# Fitting a minibinder to a LAGLIDADG homing endonuclease

The surface this binder covered was a sheet of β-strands, dotted with tyrosines and small hydrophobic side chains and bordered by loops and helices rich in lysine and arginine. It belongs to a LAGLIDADG homing endonuclease domain-containing protein from Candidatus Wolfebacteria.

Target sequence: MSWNYVAGFFDGEGSICHNGKGFRIYIAQTNEDVLKDITDFCGFGKVAKVTKRKKHWKDSWIYYIARQEDVYSFIKGVNKFLVVKKGIAQKTIKALDEYFAKKENRKKVLERKISIAEEMRLKGASYRKIGKKVGLDWGYTRRILLKRGIK

Starting minibinder, 92 residues: NDDDEDWDVEGEEDPEVIAALLELFLILKEDNDEEKISLLKEIFNELYSAGRSKSFFKFIAKFLVSMDDKIAISVFKEKLKKAGITGISFSQ

Predicted complex (target, then binder):
């Protein structure tokens, strides 16, 4: 199993789409073994069996990826080999780059607020004064500082 | 407060989403166009009767575009218009 094979398979049989809660990768097959091989090769994603609505339909399975870091890794792995889905894959990479950057920036902003809150608390400021200064709920401020050993 | 929106809640997918997508995958493989159209109308009606949100139908639209299925796109466009559901694009 290789990214070339997975890319060819995904390019013809797969789906990338955003469901309002992030990007998803889907591959449906009537052959469970190929989906298990893809899962084993990637080291991520899940295989689910379909509950058949029509009794004459074949059993089917779906390989799916919902964790955004895994979606990103999958698309990065197949991207250079895609033909049909290259455009949507590149758009998805760009959107995920922006998403991860925003998430990291929010983390950094919060860490700066906590750092200021620690300094103010060590100087005797009330939780309410600290929360107002850094733009955090005072109860949340108290919980974070107590977790960090600052009464 | 750490209520920042996160797309990656647990890496799981809603079972109802899985069921709907897999049904659509099976329908899209139907070789008989008349039967395919009938099944597409049936699943639309089931999803609509179940009270699925506009955002869920937007997701289905994106899925059908990703599969490049002209018949399915046409059927869902018509059914959405008849149901009075607007603002759903079949381009991506």
């Amino acid at each position: 199993m290789s990214w070339n094979y997975v890319a060819g398979f995904f390019d013809g049989e797969g789906s990338i789409c955003h469901n309002g809660k992030g990007f998803r990768i889907y591959i449906a097959q009537t052959n469970e073994d190929v989906l298990k091989d893809i899962t084993d090769f990637c080291g991520f994603g899940k295989v689910a069996k379909v509950t058949k609505r029509k009794k004459h339909w074949k059993d089917s399975w779906i390989y799916y990826i919902a964790r955004q870091e895994d979606v990103y890794s999958f698309i990065k792995g197949v991207n250079k080999f895609l033909v049909v889905k290259k455009g949507i894959a590149q758009k998805t990479i760009k959107a995920l780059d922006e998403y991860f950057a925003k998430k990291e920036n929010r983390k950094k902003v919060l860490e700066r607020k906590i750092s200021i809150a620690e300094e103010m608390r060590l100087k005797g400021a009330s939780y309410r004064k600290i929360g107002k200064k850094v733009g955090l709920d005072w109860g949340y401020t108290r919980r974070i500082l107590l977790k960090r050993g600052i009464k | 407060n750490d209520d920042d929106e996160d797309w990656d809640v647990e890496g799981e997918e809603d079972p109802e989403v899985i069921a709907a997508l897999l049904e659509l995958f099976l329908i899209l493989k139907e070789d008989n166009d008349e039967e395919k159209i009938s099944l597409l109308k049936e699943i639309f009606n089931e999803l609509y009767s179940a009270g699925r949100s506009k955002s869920f139908f937007k997701f289905i639209a994106k899925f059908l575009v990703s599969m490049d299925d002209k018949i399915a796109i046409s059927v869902f466009k018509e059914k959405l218009k008849k149901a009075g559901i607007t603002g759903i694009s079949f381009s991506q």

All structures and effects here were computed predictions, not measurements.

Initially, the binder's first and third helices lay on the sheet, its second helix met the loop around target Arg53, and its N-terminal loop reached target Tyr99. Each mutant was built from and compared with the template, meaning the best design so far. Mutations were always in the binder.

## Glutamate in place of Ile18, histidine in place of Phe59

Ile18 rested on target Tyr64, and Phe59 on target Cys17, His18, Asn19 and Tyr26. The pair was predicted to be strongly advantageous, and this mutant became the template.

In a shifted pose, Glu18 kept the Tyr64 contact while adding a salt bridge to target Arg24 and a hydrogen bond to Tyr26. His59 hydrogen-bonded to the target's Asn19 backbone and touched Lys21. Supplying partners for polar groups probably helped, though neither mutation was tested alone.

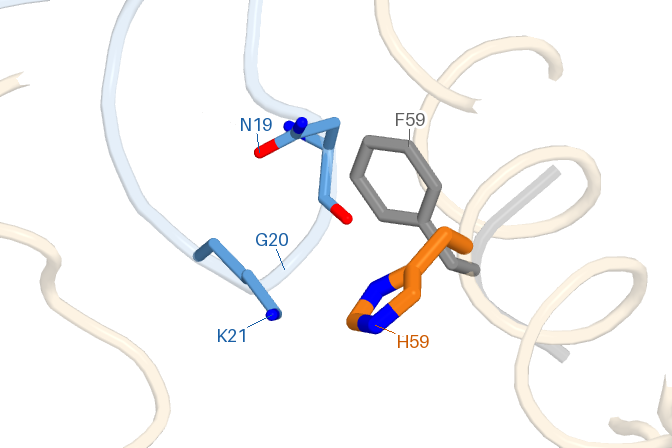
Histidine (orange) in place of Phe59 (gray, old binder laid onto the new pose), with target Asn19, Gly20 and Lys21 (blue). Here and below, any dashes link polar atoms that lie close in one sampled model; only those that persist from model to model count as bonds in the text.

## Aspartate in place of Glu18 and Phe25, isoleucine in place of Phe63

Glu18 paired with target Arg24, Phe25 covered target Ser15, Tyr26 and Ala28, and Phe63 lay against target Cys17, Asn19 and Tyr26. The combination was predicted to be severely damaging.

No reliable pose emerged. Removing two rings and putting a charge on the sheet plausibly undermined the central packing.

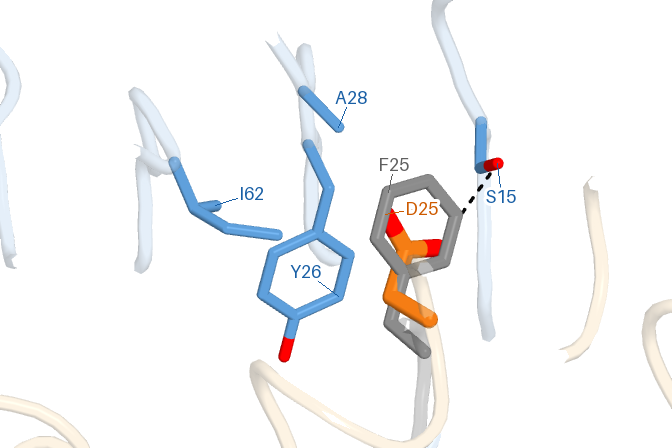
Aspartate in place of Phe25, with target Ser15, Tyr26, Ala28 and Ile62.

## Lysine in place of Glu23, arginine in place of Ile27

Glu23 touched target Val50 and formed a salt bridge with target Arg53, which Ile27 grazed. Prediction marked these mutations as highly damaging.

Both new side chains only skimmed the target, the pose moved, and binder Glu46 also lost its bridge to Arg53. The basic target loop probably repelled the added positive charges.

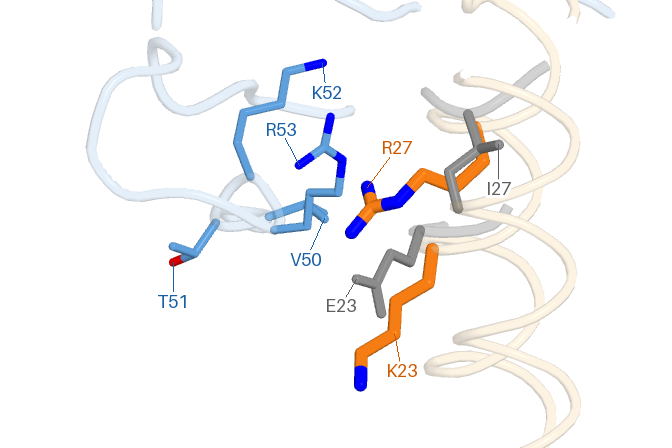
Lysine in place of Glu23 and arginine in place of Ile27, with target Val50 through Arg53.

## Tyrosine in place of Trp7, aspartate in place of Val9, glutamine in place of Glu23

Trp7 nestled among target Phe23, Ala95, Leu96 and Tyr99, Val9 brushed target Gln68 and Tyr99, and Glu23 paired with target Arg53. The set was predicted to be tolerated, leaving the template unchanged.

Tyr7 occupied much the same pocket, Asp9 bridged to target Lys103, and Gln23 hydrogen-bonded to Arg53. These contacts may have balanced the losses, which included binder His59's hydrogen bond.

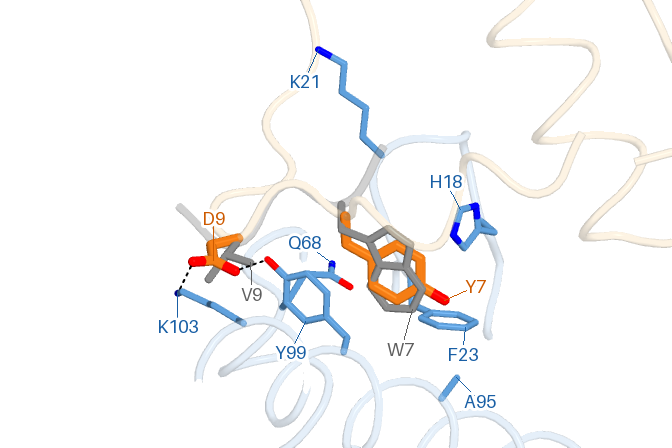
Tyrosine in place of Trp7 and aspartate in place of Val9, with target residues including Phe23, Tyr99 and Lys103.

## Isoleucine in place of Leu21, leucine in place of Phe63

Leu21 touched target Asn19, while Phe63 spanned target Cys17, Asn19 and Tyr26. The predicted effect was very damaging.

Ile21 hardly reached Tyr26, Leu63 retained only Cys17, and binder Phe25 lost target Ala28. Both replacements were hydrophobic, which suggests that shape and reach mattered here.

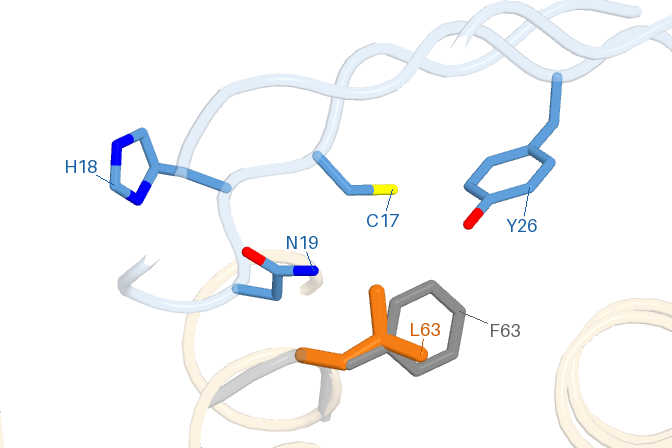
Leucine in place of Phe63, with target Cys17, His18, Asn19 and Tyr26.

## Leucine in place of Trp7, aspartate in place of Gly11

Trp7 filled the pocket beside target Tyr99, and Gly11 lightly touched target Ala66 and Arg67. These mutations were predicted to be tolerated but were not kept.

Leu7 moved against target Lys103 while preserving the backbone hydrogen bond to Tyr99. Asp11 met target Arg67 and the Gln68 backbone, near the like-charged Glu69. The large ring seemed dispensable, at least alongside these new contacts.

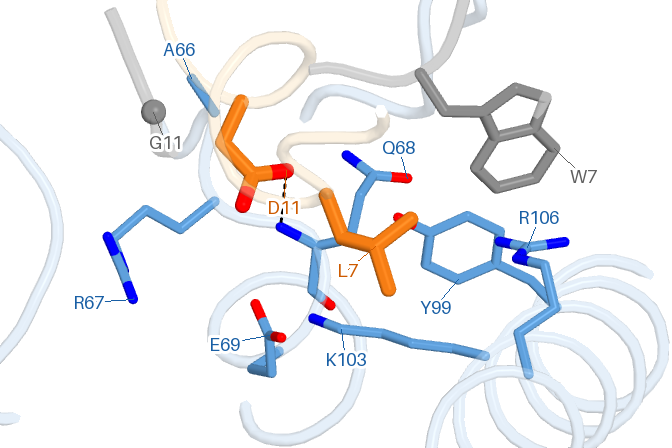
Leucine in place of Trp7 and aspartate in place of Gly11, with target Arg67, Tyr99 and Lys103 (old binder overlaid).

## Leucine in place of Asp6, valine in place of Glu18, glycine in place of Phe63

Asp6 skimmed target Gly20 through Gly22, Glu18 bonded to target Arg24 and Tyr26, and Phe63 covered the patch around target Cys17. Together the changes were predicted to be severely damaging.

The binder could not be placed with confidence. Valine cannot form a salt bridge and glycine has no side chain to pack, so two neighboring holds on the sheet probably disappeared.

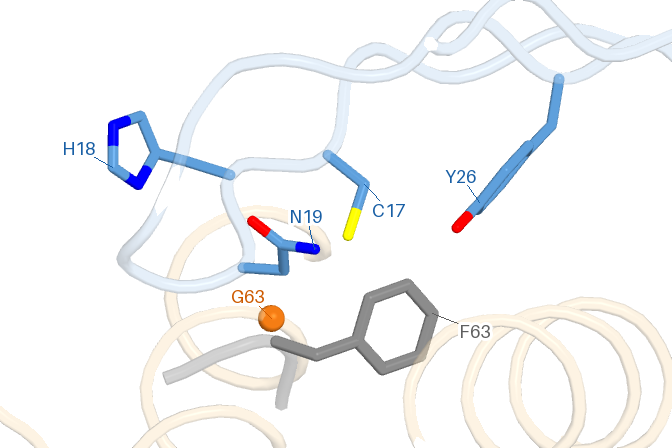
Glycine in place of Phe63, with target Cys17, His18, Asn19 and Tyr26.

## Methionine in place of Gly11, isoleucine in place of Ser66

Gly11 grazed target Ala66 and Arg67, while Ser66 sat against target Cys17 and hydrogen-bonded to the target's His18 backbone. This pair came out as strongly damaging in prediction.

Met11 scarcely reached target Arg24. Ile66 touched target His18 and Asn19 without the hydrogen bond, and the pose shifted. A branched side chain may have been too bulky where a small hydroxyl had fitted, although methionine could share the blame.

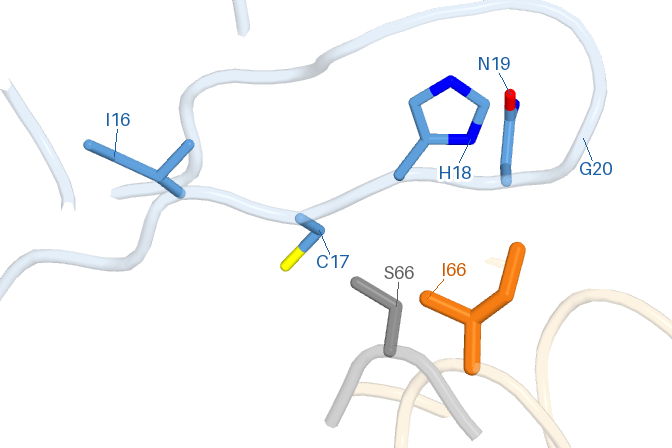
Isoleucine in place of Ser66, with target Ile16 through Gly20.

## Tyrosine in place of Glu10, methionine in place of Leu26, phenylalanine in place of His59

Glu10 bridged to target Lys103, Leu26 contacted target Val50, Ser60 and Ile62, and His59 bonded to the target's Asn19 backbone. The trio was predicted to be damaging.

Met26 kept the same partners, while Tyr10 and Phe59 both leaned on target Lys21. Trading a salt bridge and a hydrogen bond for ring contacts was the likelier cost.

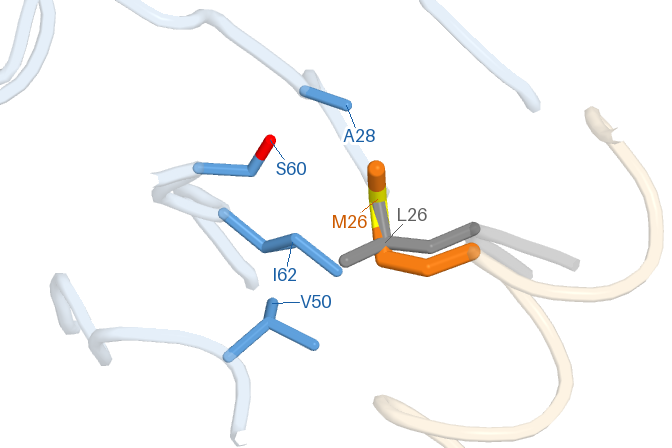
Methionine in place of Leu26, with target Ala28, Val50, Ser60 and Ile62.

## Alanine in place of Glu13, aspartate in place of Leu39, leucine in place of Phe63

Binder Glu13 paired with target Arg24, Leu39 lay on target Arg53 and Trp57, and Phe63 on target Cys17, Asn19 and Tyr26. A heavily damaging effect was predicted.

Ala13 made no lasting contact, Asp39 bridged to target Lys54, and Leu63 again fell short of Tyr26. That recurring gap hinted that the ring mattered, without isolating its effect.

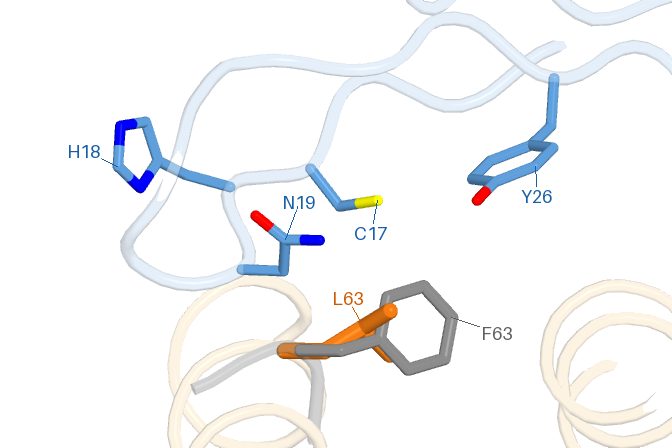
Leucine in place of Phe63, beside target Cys17, His18, Asn19 and Tyr26.

## Aspartate in place of Val9 and Gly11, glutamine in place of Leu39

Val9 and Gly11 made glancing contacts around target Gln68, and Leu39 touched target Arg53 and Trp57. The mutations were predicted to be tolerated, and the template stayed.

Asp9 found no steady partner, Asp11 sat near target Glu69, and Gln39 kept Trp57, which perhaps sufficed. Binder Glu18 lost its salt bridge and hydrogen bond, so those bonds were apparently not required in every setting.

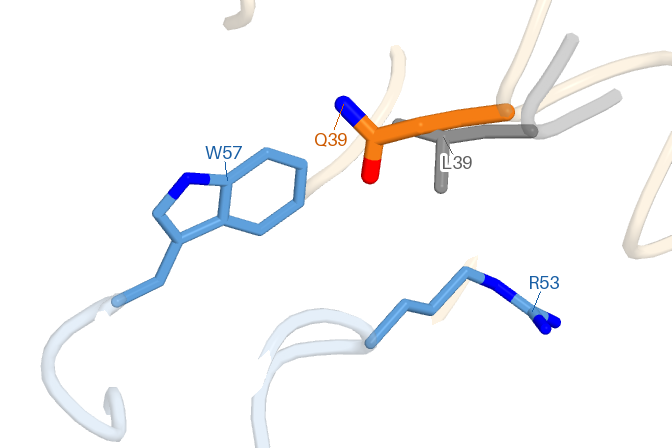
Glutamine in place of Leu39, with target Arg53 and Trp57.

## Threonine in place of Asp2, histidine in place of Asp8, aspartate in place of Glu12

Of the original residues, only Glu12 reached the target, faintly, at Lys46. Predicted to be tolerated, these changes were not carried forward.

His8 brushed target Lys103, and the other two had no stable contacts. These positions probably had little to lose.

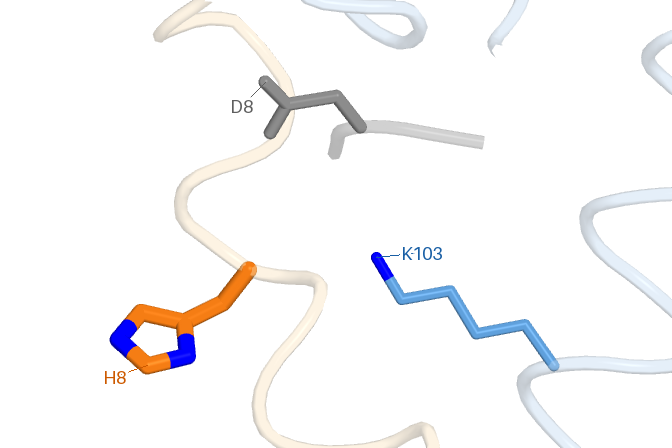
Histidine in place of Asp8, with target Lys103 (old binder overlaid).

## Isoleucine in place of Pro15, lysine in place of Ala19

Both positions lay in the first helix, without steady target contact. The pair was predicted to be advantageous and joined the template.

Neither new residue engaged the target, so direct contacts did not explain the gain. Elsewhere, binder Trp7 and Asp8 picked up target Gln68. Replacing proline may have altered the start of the helix and the loop before it.

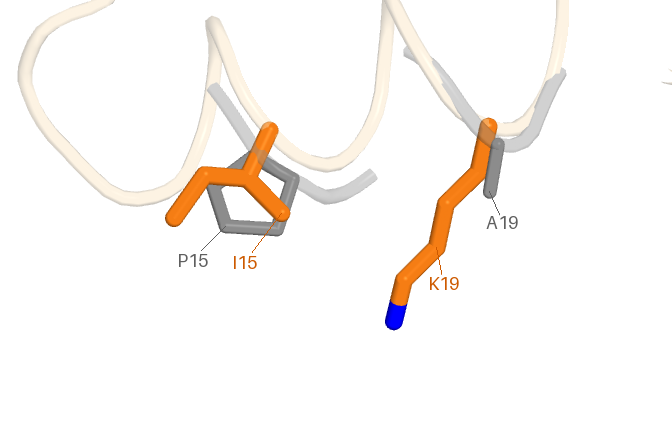
Isoleucine in place of Pro15 and lysine in place of Ala19, with no target residue near enough to draw.

## Isoleucine in place of Glu23, tryptophan in place of Glu46

Both glutamates formed salt bridges with target Arg53. Their replacement was predicted to be tolerated, though it was not retained.

Ile23 grazed target Trp57, and Trp46 had no consistent partner. The bridges thus looked expendable, suggesting that the earlier lysine and arginine did harm by adding positive charge.

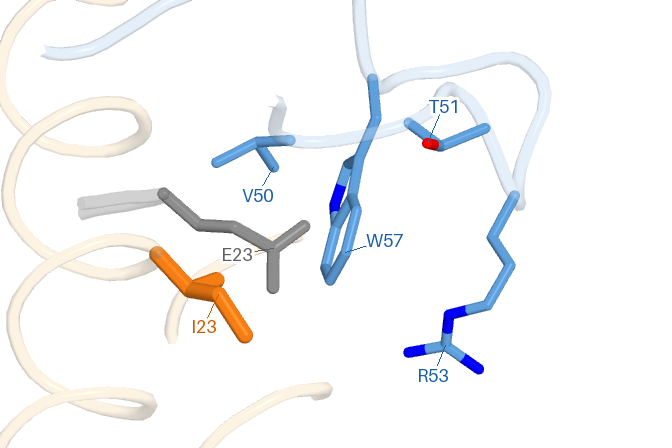
Isoleucine in place of Glu23, with target Val50, Thr51, Arg53 and Trp57.

## Alanine in place of Asp8, tryptophan in place of Leu22, glutamine in place of Glu42

Asp8 held target Arg67 and the Gln68 backbone, Leu22 sat among target Tyr26, Ile62 and Tyr64, and Glu42 bridged to target Lys54. The set was predicted to be strongly damaging.

Ala8 lost the hydrogen bond, and Gln42 merely rested on target Arg53. Trp22 reached target Ala28 and Val50 but left Tyr64, while binder Leu26 and Lys29 lost sheet contacts. The larger ring may have crowded its neighbors, compounding the polar losses.

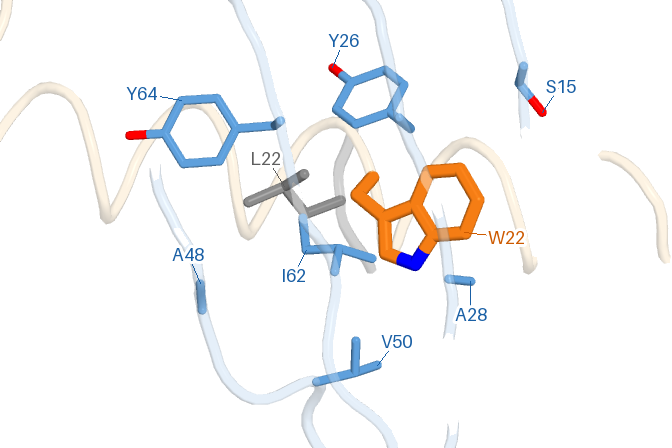
Tryptophan in place of Leu22, with target residues including Tyr26, Ala28, Val50 and Ile62.

## Asparagine in place of Asp4, leucine in place of Glu18

Asp4 touched target Arg106, and Glu18 engaged target Arg24, Tyr26 and Tyr64. In prediction, this pair was severely damaging.

There was no trustworthy pose to inspect. Leucine's inability to bond with Arg24 or Tyr26 is a plausible cause, but losing the charge near Arg106 may have contributed.

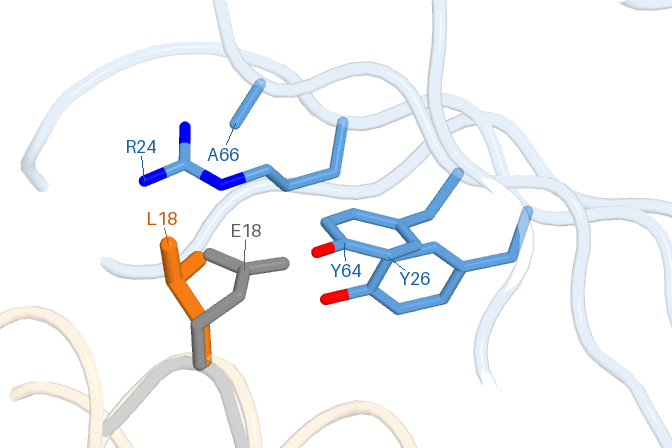
Leucine in place of Glu18, laid onto the earlier pose, with target Arg24, Tyr26, Tyr64 and Ala66.

## Threonine in place of Gly11, tyrosine in place of Arg52, methionine in place of Leu80

Gly11 and Arg52 lay in binder loops and Leu80 in the fourth helix, none steadily touching the target. The mutations were predicted to be advantageous, making this mutant the template.

Thr11 just reached target Lys21, and the other two still lacked steady contacts. Binder Phe25 gained target Ile62, but the contacts offered no clear explanation.

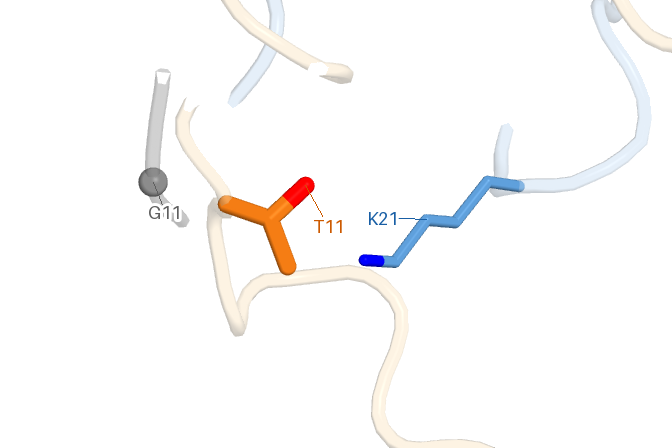
Threonine in place of Gly11, with target Lys21.

## Leucine in place of Asp6, lysine in place of Glu30

Asp6 formed a salt bridge with target Lys103, and Glu30 skimmed target Trp57. The changes were predicted to be highly damaging.

Leu6 only brushed target Lys21, Lys30 lay against Trp57, and binder Trp7 lost its backbone hydrogen bond to target Tyr99. A loosened N-terminal loop and less negative charge facing a basic surface could both have played a part.

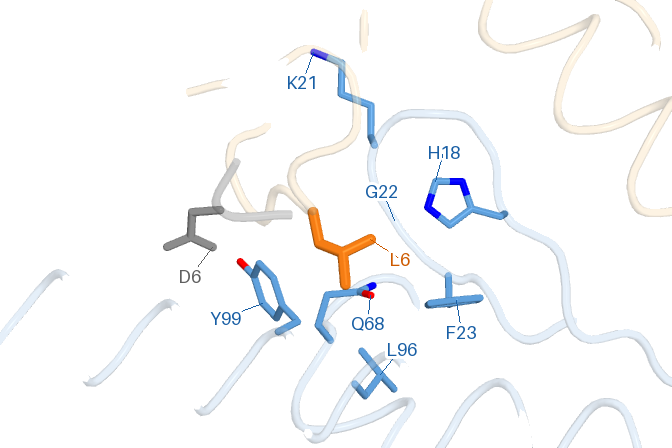
Leucine in place of Asp6, with target residues including Lys21, Phe23 and Tyr99 (old binder overlaid).

## The final design

The best design carried glutamate in place of Ile18, histidine in place of Phe59, isoleucine in place of Pro15, lysine in place of Ala19, threonine in place of Gly11, tyrosine in place of Arg52 and methionine in place of Leu80. Together these were predicted to be strongly advantageous over the start, with a confidently modelled interface.

Final sequence: NDDDEDWDVETEEDIEVEKALLELFLILKEDNDEEKISLLKEIFNELYSAGYSKSFFKHIAKFLVSMDDKIAISVFKEKMKKAGITGISFSQ

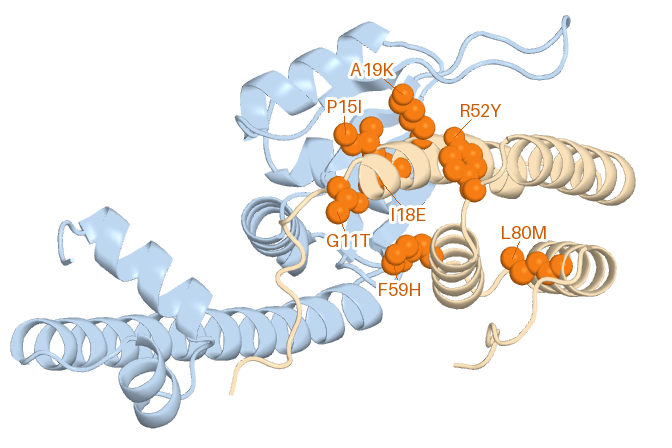
The final complex, with the target pale blue, the binder pale orange and side chains that differ from the start as orange spheres.

## What this target wants

The predictions favored a hydrophobic center of binder Leu21, Leu22, Phe25, Leu26 and Phe63 on the sheet around target Tyr26 and Ile62. Beside it they favored polar partners: Glu18 facing target Arg24 and Tyr26, and His59 and a small Ser66 bonding to the target backbone. At the rim, acidic residues such as binder Asp6 suited the target's lysines and arginines, while binder positions 7, 23, 39 and 46 accepted some neutral substitutes.

Because mutations always came in groups, lessons about single positions remain inferences. The predictions argued most consistently against replacing Glu18 or Phe63. They also disfavored extra bulk at binder positions 22 and 66, aspartate at 25, leucine at 6, and added positive charge facing the target's Arg53 loop.